The target was an SMI1/KNR4 family protein from Streptomyces.

Target sequence: MTIDHVQDVISMLGPPQGAHADPEAWRTLEDRLGLRLPDSFKALTDMYAPVQLNEHLFLEHPATARWNLGASMDSTIAAFRRSRSAEREGHLFGGPDGLVPLLGTDRGEYLFFASGATSGGERLVASNGDEPVLYDYRVDFAEWLHRYLIGEPMFGPGSEAFYEGPVVLESMSLKEGDEVRVWYGPDRGM

Starting nanobody, numbered sequentially like the target: QVQLVESGGGSVQAGGSLRLSCAASGSTSRINDMGWYRQAPGKQRELVAAISRRGRTEYADFVKGRFTISRDNAKNTVYLQMNSLKPEDTAVYYCKANAPLDEGSFAFYAYWGQGTQVTVSS

Every structure and binding verdict here was predicted, not measured.

The first mutant carried tyrosine in place of the nanobody's Arg56, glutamine in place of Glu58, aspartate in place of Asn98 and tyrosine in place of Phe106. In silico, its affinity fell far below that of the baseline, the best design so far. No reliable pose emerged. Phe106, in CDR3, had nestled among target Phe58, Leu69 and Pro101 through Gly104, a largely nonpolar pocket that might resist a hydroxyl, but no single mutation could be blamed.

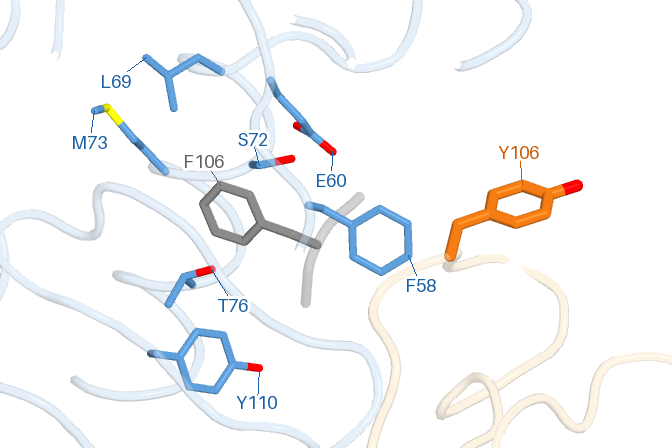
Tyrosine (orange) in place of Phe106 (gray), overlaid on the earlier pose, with target Phe58, Leu69 and Ser72 (blue). Here and below, any dashes link polar atoms that lie close in one sampled model; the text follows the consensus of the predictions, so the two can differ.

With glycine in place of Ser105, the nanobody was predicted to perform worse than the baseline. This CDR3 serine had only grazed target Glu60, Trp67, Ser72 and Ser75, and the mutant could not be placed confidently, so contacts did not explain the decline.

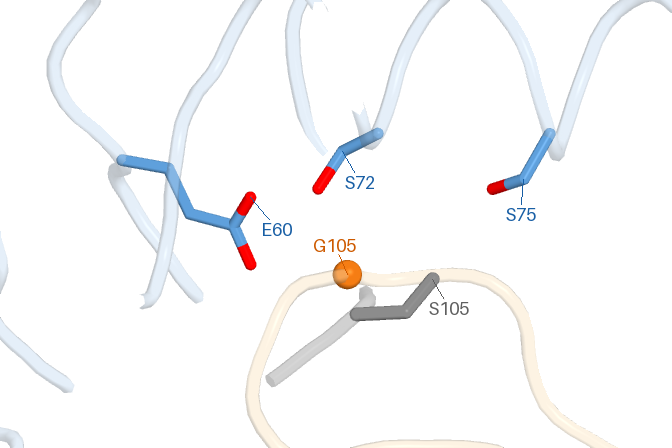
Glycine in place of Ser105, with target Glu60, Ser72 and Ser75.

Tyrosine in place of Lys96 was expected to loosen binding. The pose was uncertain, but this CDR3 lysine had formed a salt bridge with target Asp130 and a hydrogen bond to the backbone of target Arg107. Losing the charge pair plausibly mattered.

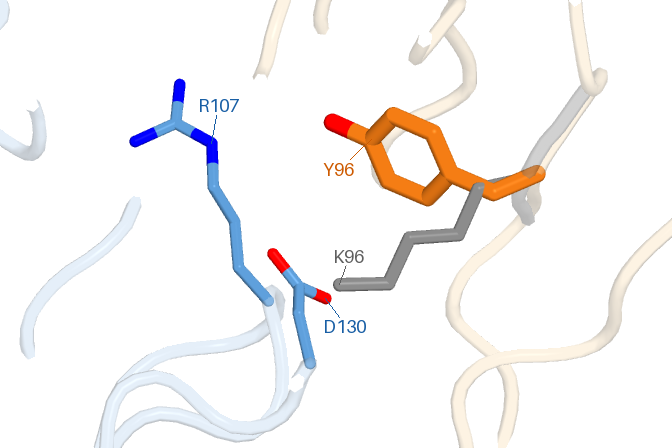
Tyrosine in place of Lys96, overlaid on the earlier pose, with target Arg107 and Asp130.

Serine in place of Glu58 improved computed affinity and became the baseline. This CDR2 position traded its salt bridge with target Arg107 for a hydrogen bond and settled against target Tyr163. Nanobody Arg56 reached the backbone of target Glu164, although nanobody Glu103 lost its bridge to target Arg66. A smaller side chain apparently let CDR2 fit better.

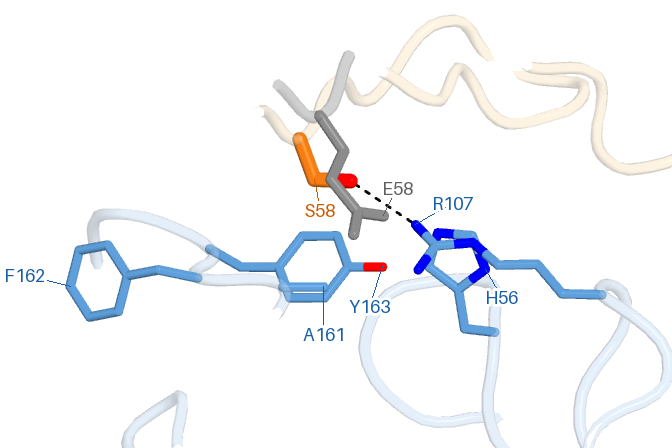
Serine in place of Glu58, with target Arg107, Phe162 and Tyr163.

A mutant with valine in place of Arg56 and tyrosine in place of Phe106 performed far worse in the prediction, with no trustworthy pose. Valine could not reproduce the arginine's hydrogen bonds to target Asn54 and the Glu164 backbone, and tyrosine again made the pocket residue more polar. Either could have been responsible.

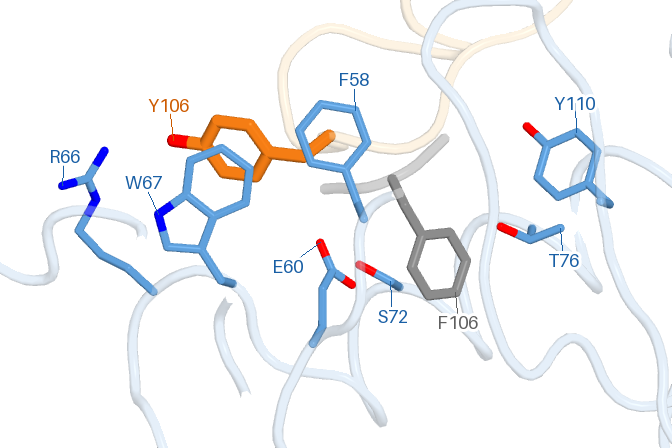
Tyrosine in place of Phe106, with target Phe58, Glu60 and Ser72.

Aspartates in place of Asn32 and Asn98 were expected to weaken binding greatly. Both asparagines, in CDR1 and CDR3 respectively, had rested on target Asp106. No dependable pose was obtained, but repulsion between neighboring carboxylates was a reasonable inference.

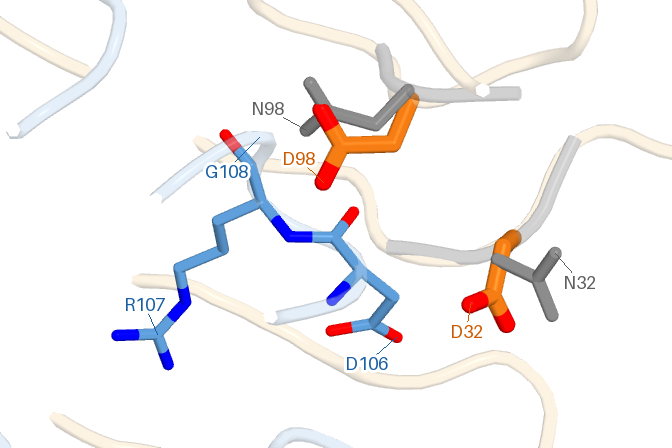
Aspartates in place of Asn32 and Asn98, overlaid on the earlier pose, with target Asp106 and Arg107.

With glycine in place of Asp33 and proline in place of Thr57, affinity rose sharply in silico, and both were carried forward. Asp33, in CDR1, had paired with target Arg107 but also sat near the like charge of target Asp106. Glycine removed that conflict and bonded to Asp106 through its backbone. Thr57 had hardly met target Tyr163, whereas proline made a backbone hydrogen bond with target Glu164. Framework Tyr37 also gained a bond to target Asp130. Neither mutation was tested alone.

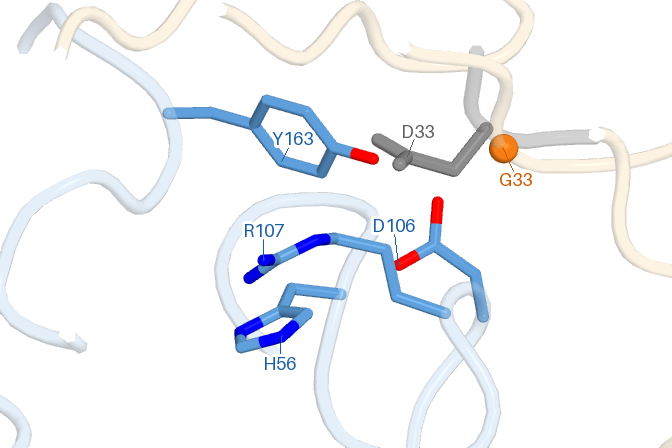
Glycine in place of Asp33, with target His56, Asp106 and Arg107.

Tyrosine in place of Asn32, with leucine in place of Phe106, gave a poorer modelled binder than the baseline. The tyrosine left target Asp106 for target Phe58. Leucine kept Phe58 but lost target Leu69 and Pro101 through Gly104, suggesting that it underfilled the pocket.

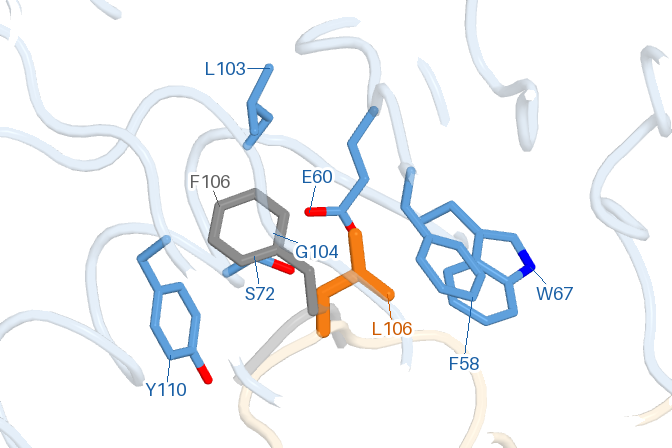
Leucine in place of Phe106, with target Phe58, Trp67 and Leu103.

A mutant with lysine in place of Arg54 and aspartate in place of Arg56 was expected to bind far less tightly. Lysine preserved the salt bridge from CDR2 to target Glu170. Aspartate lost the bonds to the backbone of target Glu164 and Pro166 and put negative charge beside target Glu55, making it the likelier cause.

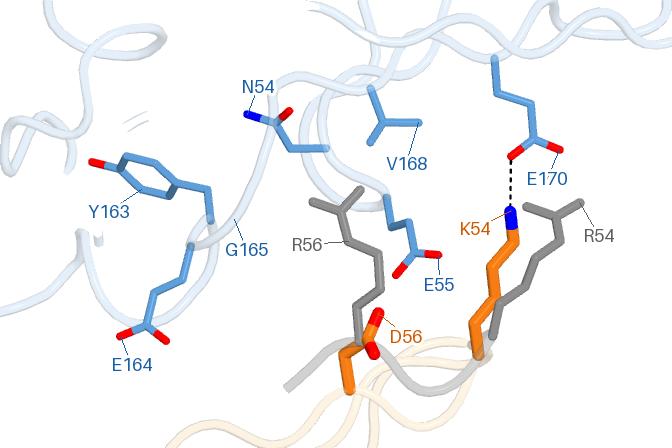
Lysine in place of Arg54 and aspartate in place of Arg56, with target Glu55, Glu164 and Glu170.

Computed affinity dropped steeply with histidine in place of Arg54, phenylalanine in place of Arg56, isoleucine in place of Ser58 and methionine in place of Phe106. Histidine lost the bridge to target Glu170. Phenylalanine found packing but made neither of Arg56's bonds to the target backbone, and isoleucine left target Phe162 and Tyr163. Methionine reached into the pocket but missed target Phe58, Leu69 and Tyr110. Any of these losses could have contributed.

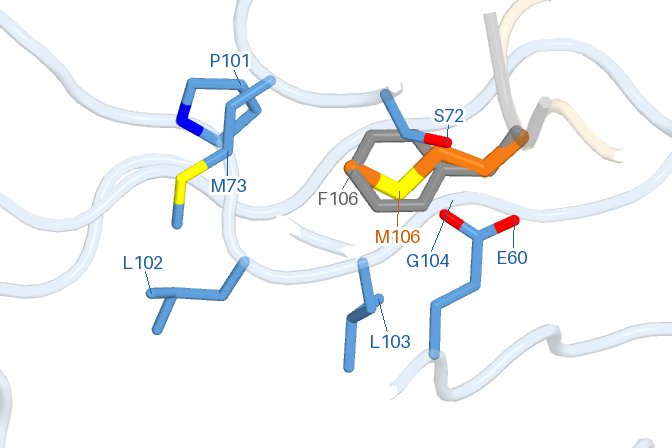
Methionine in place of Phe106, with target Ser72, Pro101 and Leu103.

The next mutant combined alanine in place of Gly33, tyrosine in place of Gly104, glycine in place of Ser105 and leucine in place of Ala107. It was predicted to outperform the baseline and replaced it. Alanine exchanged backbone bonds for packing on target Asp106 and Arg107. Where glycine had made only glancing contact, tyrosine lay against target Arg66 and Trp67 and hydrogen-bonded to both. Leucine extended the contact with target Ser75 and Thr76 to Ala79 and Tyr110, and nanobody Arg53 gained a bridge to target Glu170. Gly105, unfavorable alone earlier, still contributed little contact, so the added packing around it may have driven the gain.

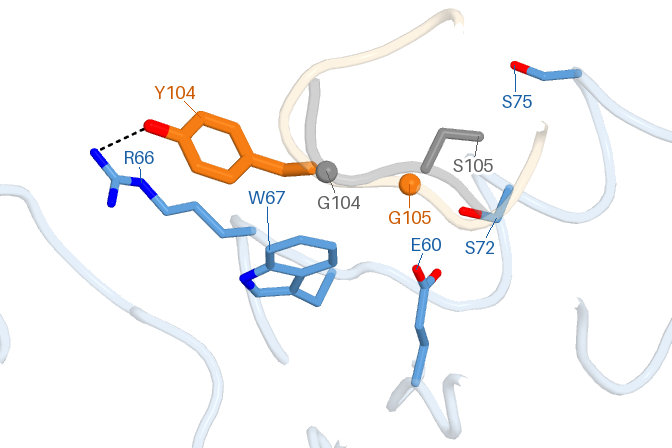
Tyrosine in place of Gly104 and glycine in place of Ser105, with target Arg66, Trp67 and Ser72.

Isoleucine in place of Phe106, with valine in place of Leu107, was expected to reduce binding. Isoleucine lost much of the pocket, including target Leu69 and Pro101, while valine retained only target Ser75. These smaller, beta-branched side chains seemed to lack the reach.

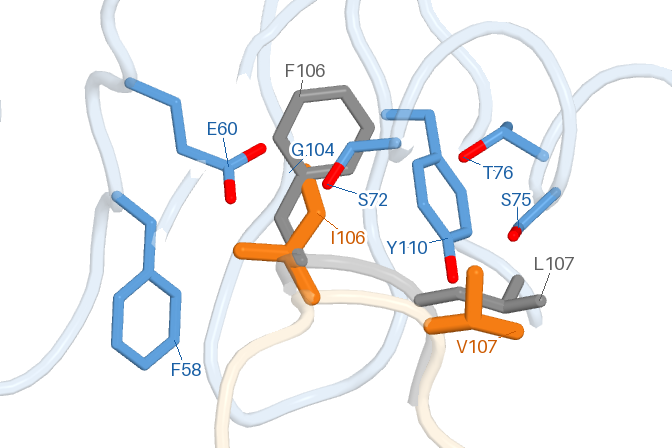
Isoleucine in place of Phe106 and valine in place of Leu107, with target Phe58, Ser75 and Tyr110.

With proline in place of Arg56 and serine in place of Gly105, affinity declined in silico. Serine gained a hydrogen bond to target Ser72. Proline touched target Asn54 and Tyr163 but could not donate hydrogen bonds to the backbone of target Glu164 and Pro166, probably the larger effect.

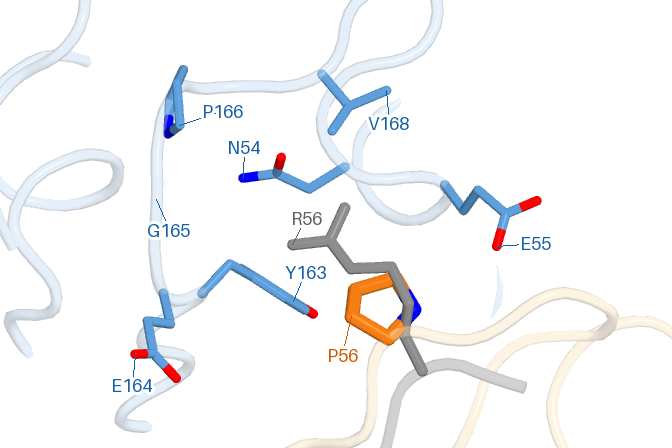
Proline in place of Arg56, with target Tyr163, Glu164 and Pro166.

Serine in place of Asn32, with aspartate in place of Tyr104, performed on par with the baseline in the prediction and was not kept. Serine only brushed target Asp106. Aspartate still lay against target Arg66 and Trp67 and formed a salt bridge with the arginine, suggesting that charge pairing could stand in for the ring.

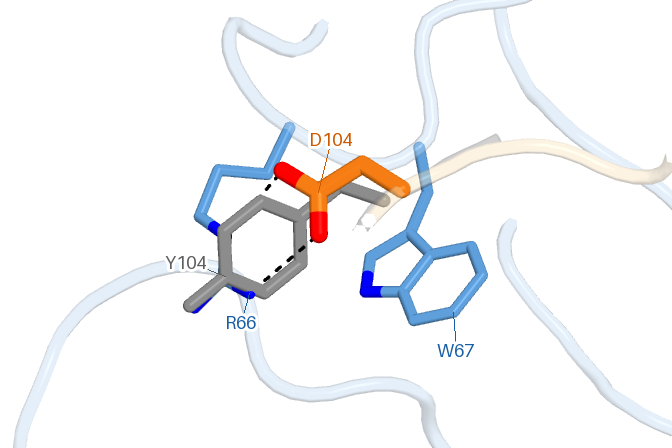
Aspartate in place of Tyr104, with target Arg66 and Trp67.

A mutant with valine in place of Pro57 and serine in place of Asp102 was expected to bind about as well as the baseline, which stayed. Valine lost the backbone bond to target Glu164, and position 102 in CDR3 had little contact before or after. Proline thus appeared dispensable, hinting that removing Asp33 had mattered more in the earlier pair.

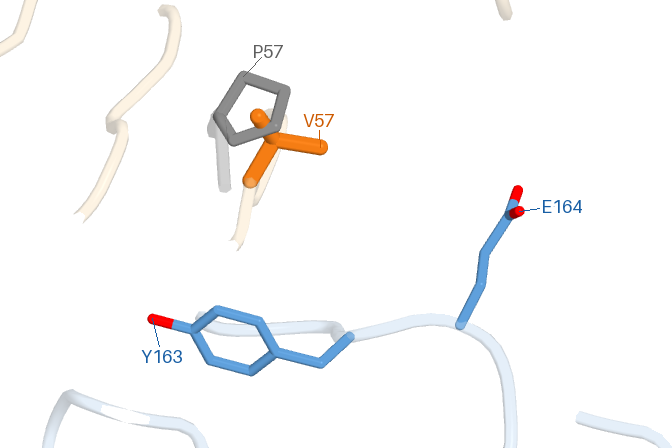
Valine in place of Pro57, with target Tyr163 and Glu164.

Aspartate in place of Ala50, with tryptophan in place of Ser58, lowered computed affinity greatly. The aspartate bridged to target Arg107 but lost target Phe162, and tryptophan reached toward target Glu160 and Ala161. Nearby, nanobody Arg56 and Pro57 lost bonds to the backbone of target Pro166 and Glu164, respectively. The added bulk may have displaced CDR2.

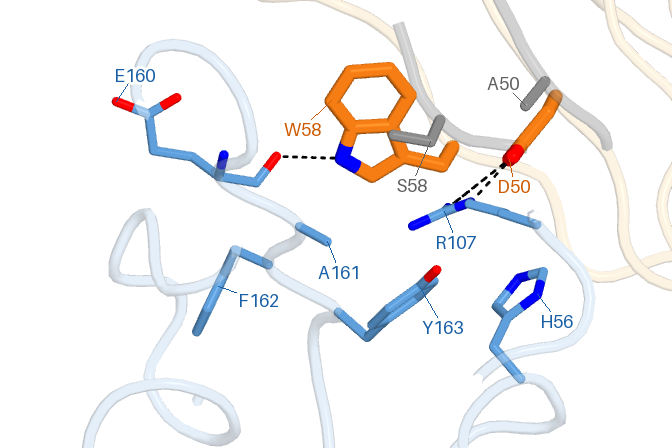
Aspartate in place of Ala50 and tryptophan in place of Ser58, with target Arg107, Phe162 and Tyr163.

Threonine in place of Ser52, arginine in place of Ser58, phenylalanine in place of Tyr59 and tyrosine in place of Phe106 together gave a far poorer modelled binder. Threonine kept the hydrogen bond to target Glu55, but the nanobody shifted. Arginine paired with target Glu109 while approaching the like charge of target Arg107, and CDR2 lost its hold on target Glu164. Tyr106 lay outside the pocket, against target Trp67, Asn68 and Ala71, consistent with a poor fit for the hydroxyl, though it was never tested alone.

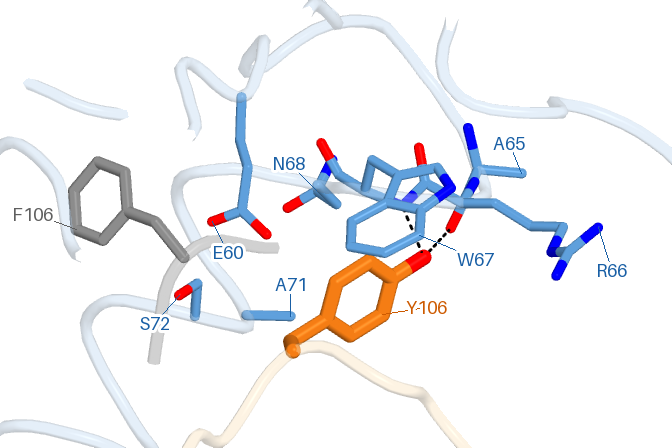
Tyrosine in place of Phe106, with the earlier nanobody overlaid on the new pose, beside target Trp67, Asn68 and Ala71.

The best design carried Ala33, Pro57, Ser58, Tyr104, Gly105 and Leu107. It was predicted to bind far better than the starting nanobody, with a confidently modelled interface.

Final sequence: QVQLVESGGGSVQAGGSLRLSCAASGSTSRINAMGWYRQAPGKQRELVAAISRRGRPSYADFVKGRFTISRDNAKNTVYLQMNSLKPEDTAVYYCKANAPLDEYGFLFYAYWGQGTQVTVSS

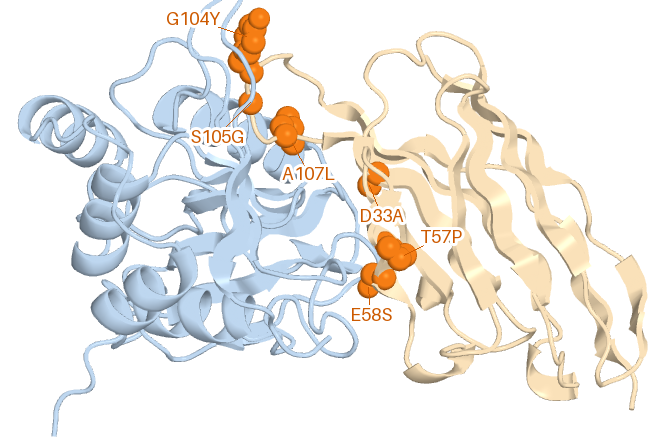
The final complex, with the target pale blue, the nanobody pale orange and mutated side chains as orange spheres.

Overall, the predictions favored phenylalanine at nanobody position 106, filling the pocket lined by target Phe58, Leu69 and Leu103. Beside it they favored leucine at 107 against the target's helix, and tyrosine or aspartate at 104 facing target Arg66. Acidic patches called for positive partners: Lys96 for target Asp130, Arg53 and Arg54 for target Glu170, and Arg56 near target Glu55, bonding to the backbone of target Glu164 and Pro166. Small, neutral residues suited nanobody positions 33 and 58, while 57 and 102 seemed tolerant. Although most evidence came from combined mutations, the predictions argued against acids near target Asp106 or Glu55, bulk at nanobody position 58, and every replacement tried for the nanobody's Arg56 or Phe106.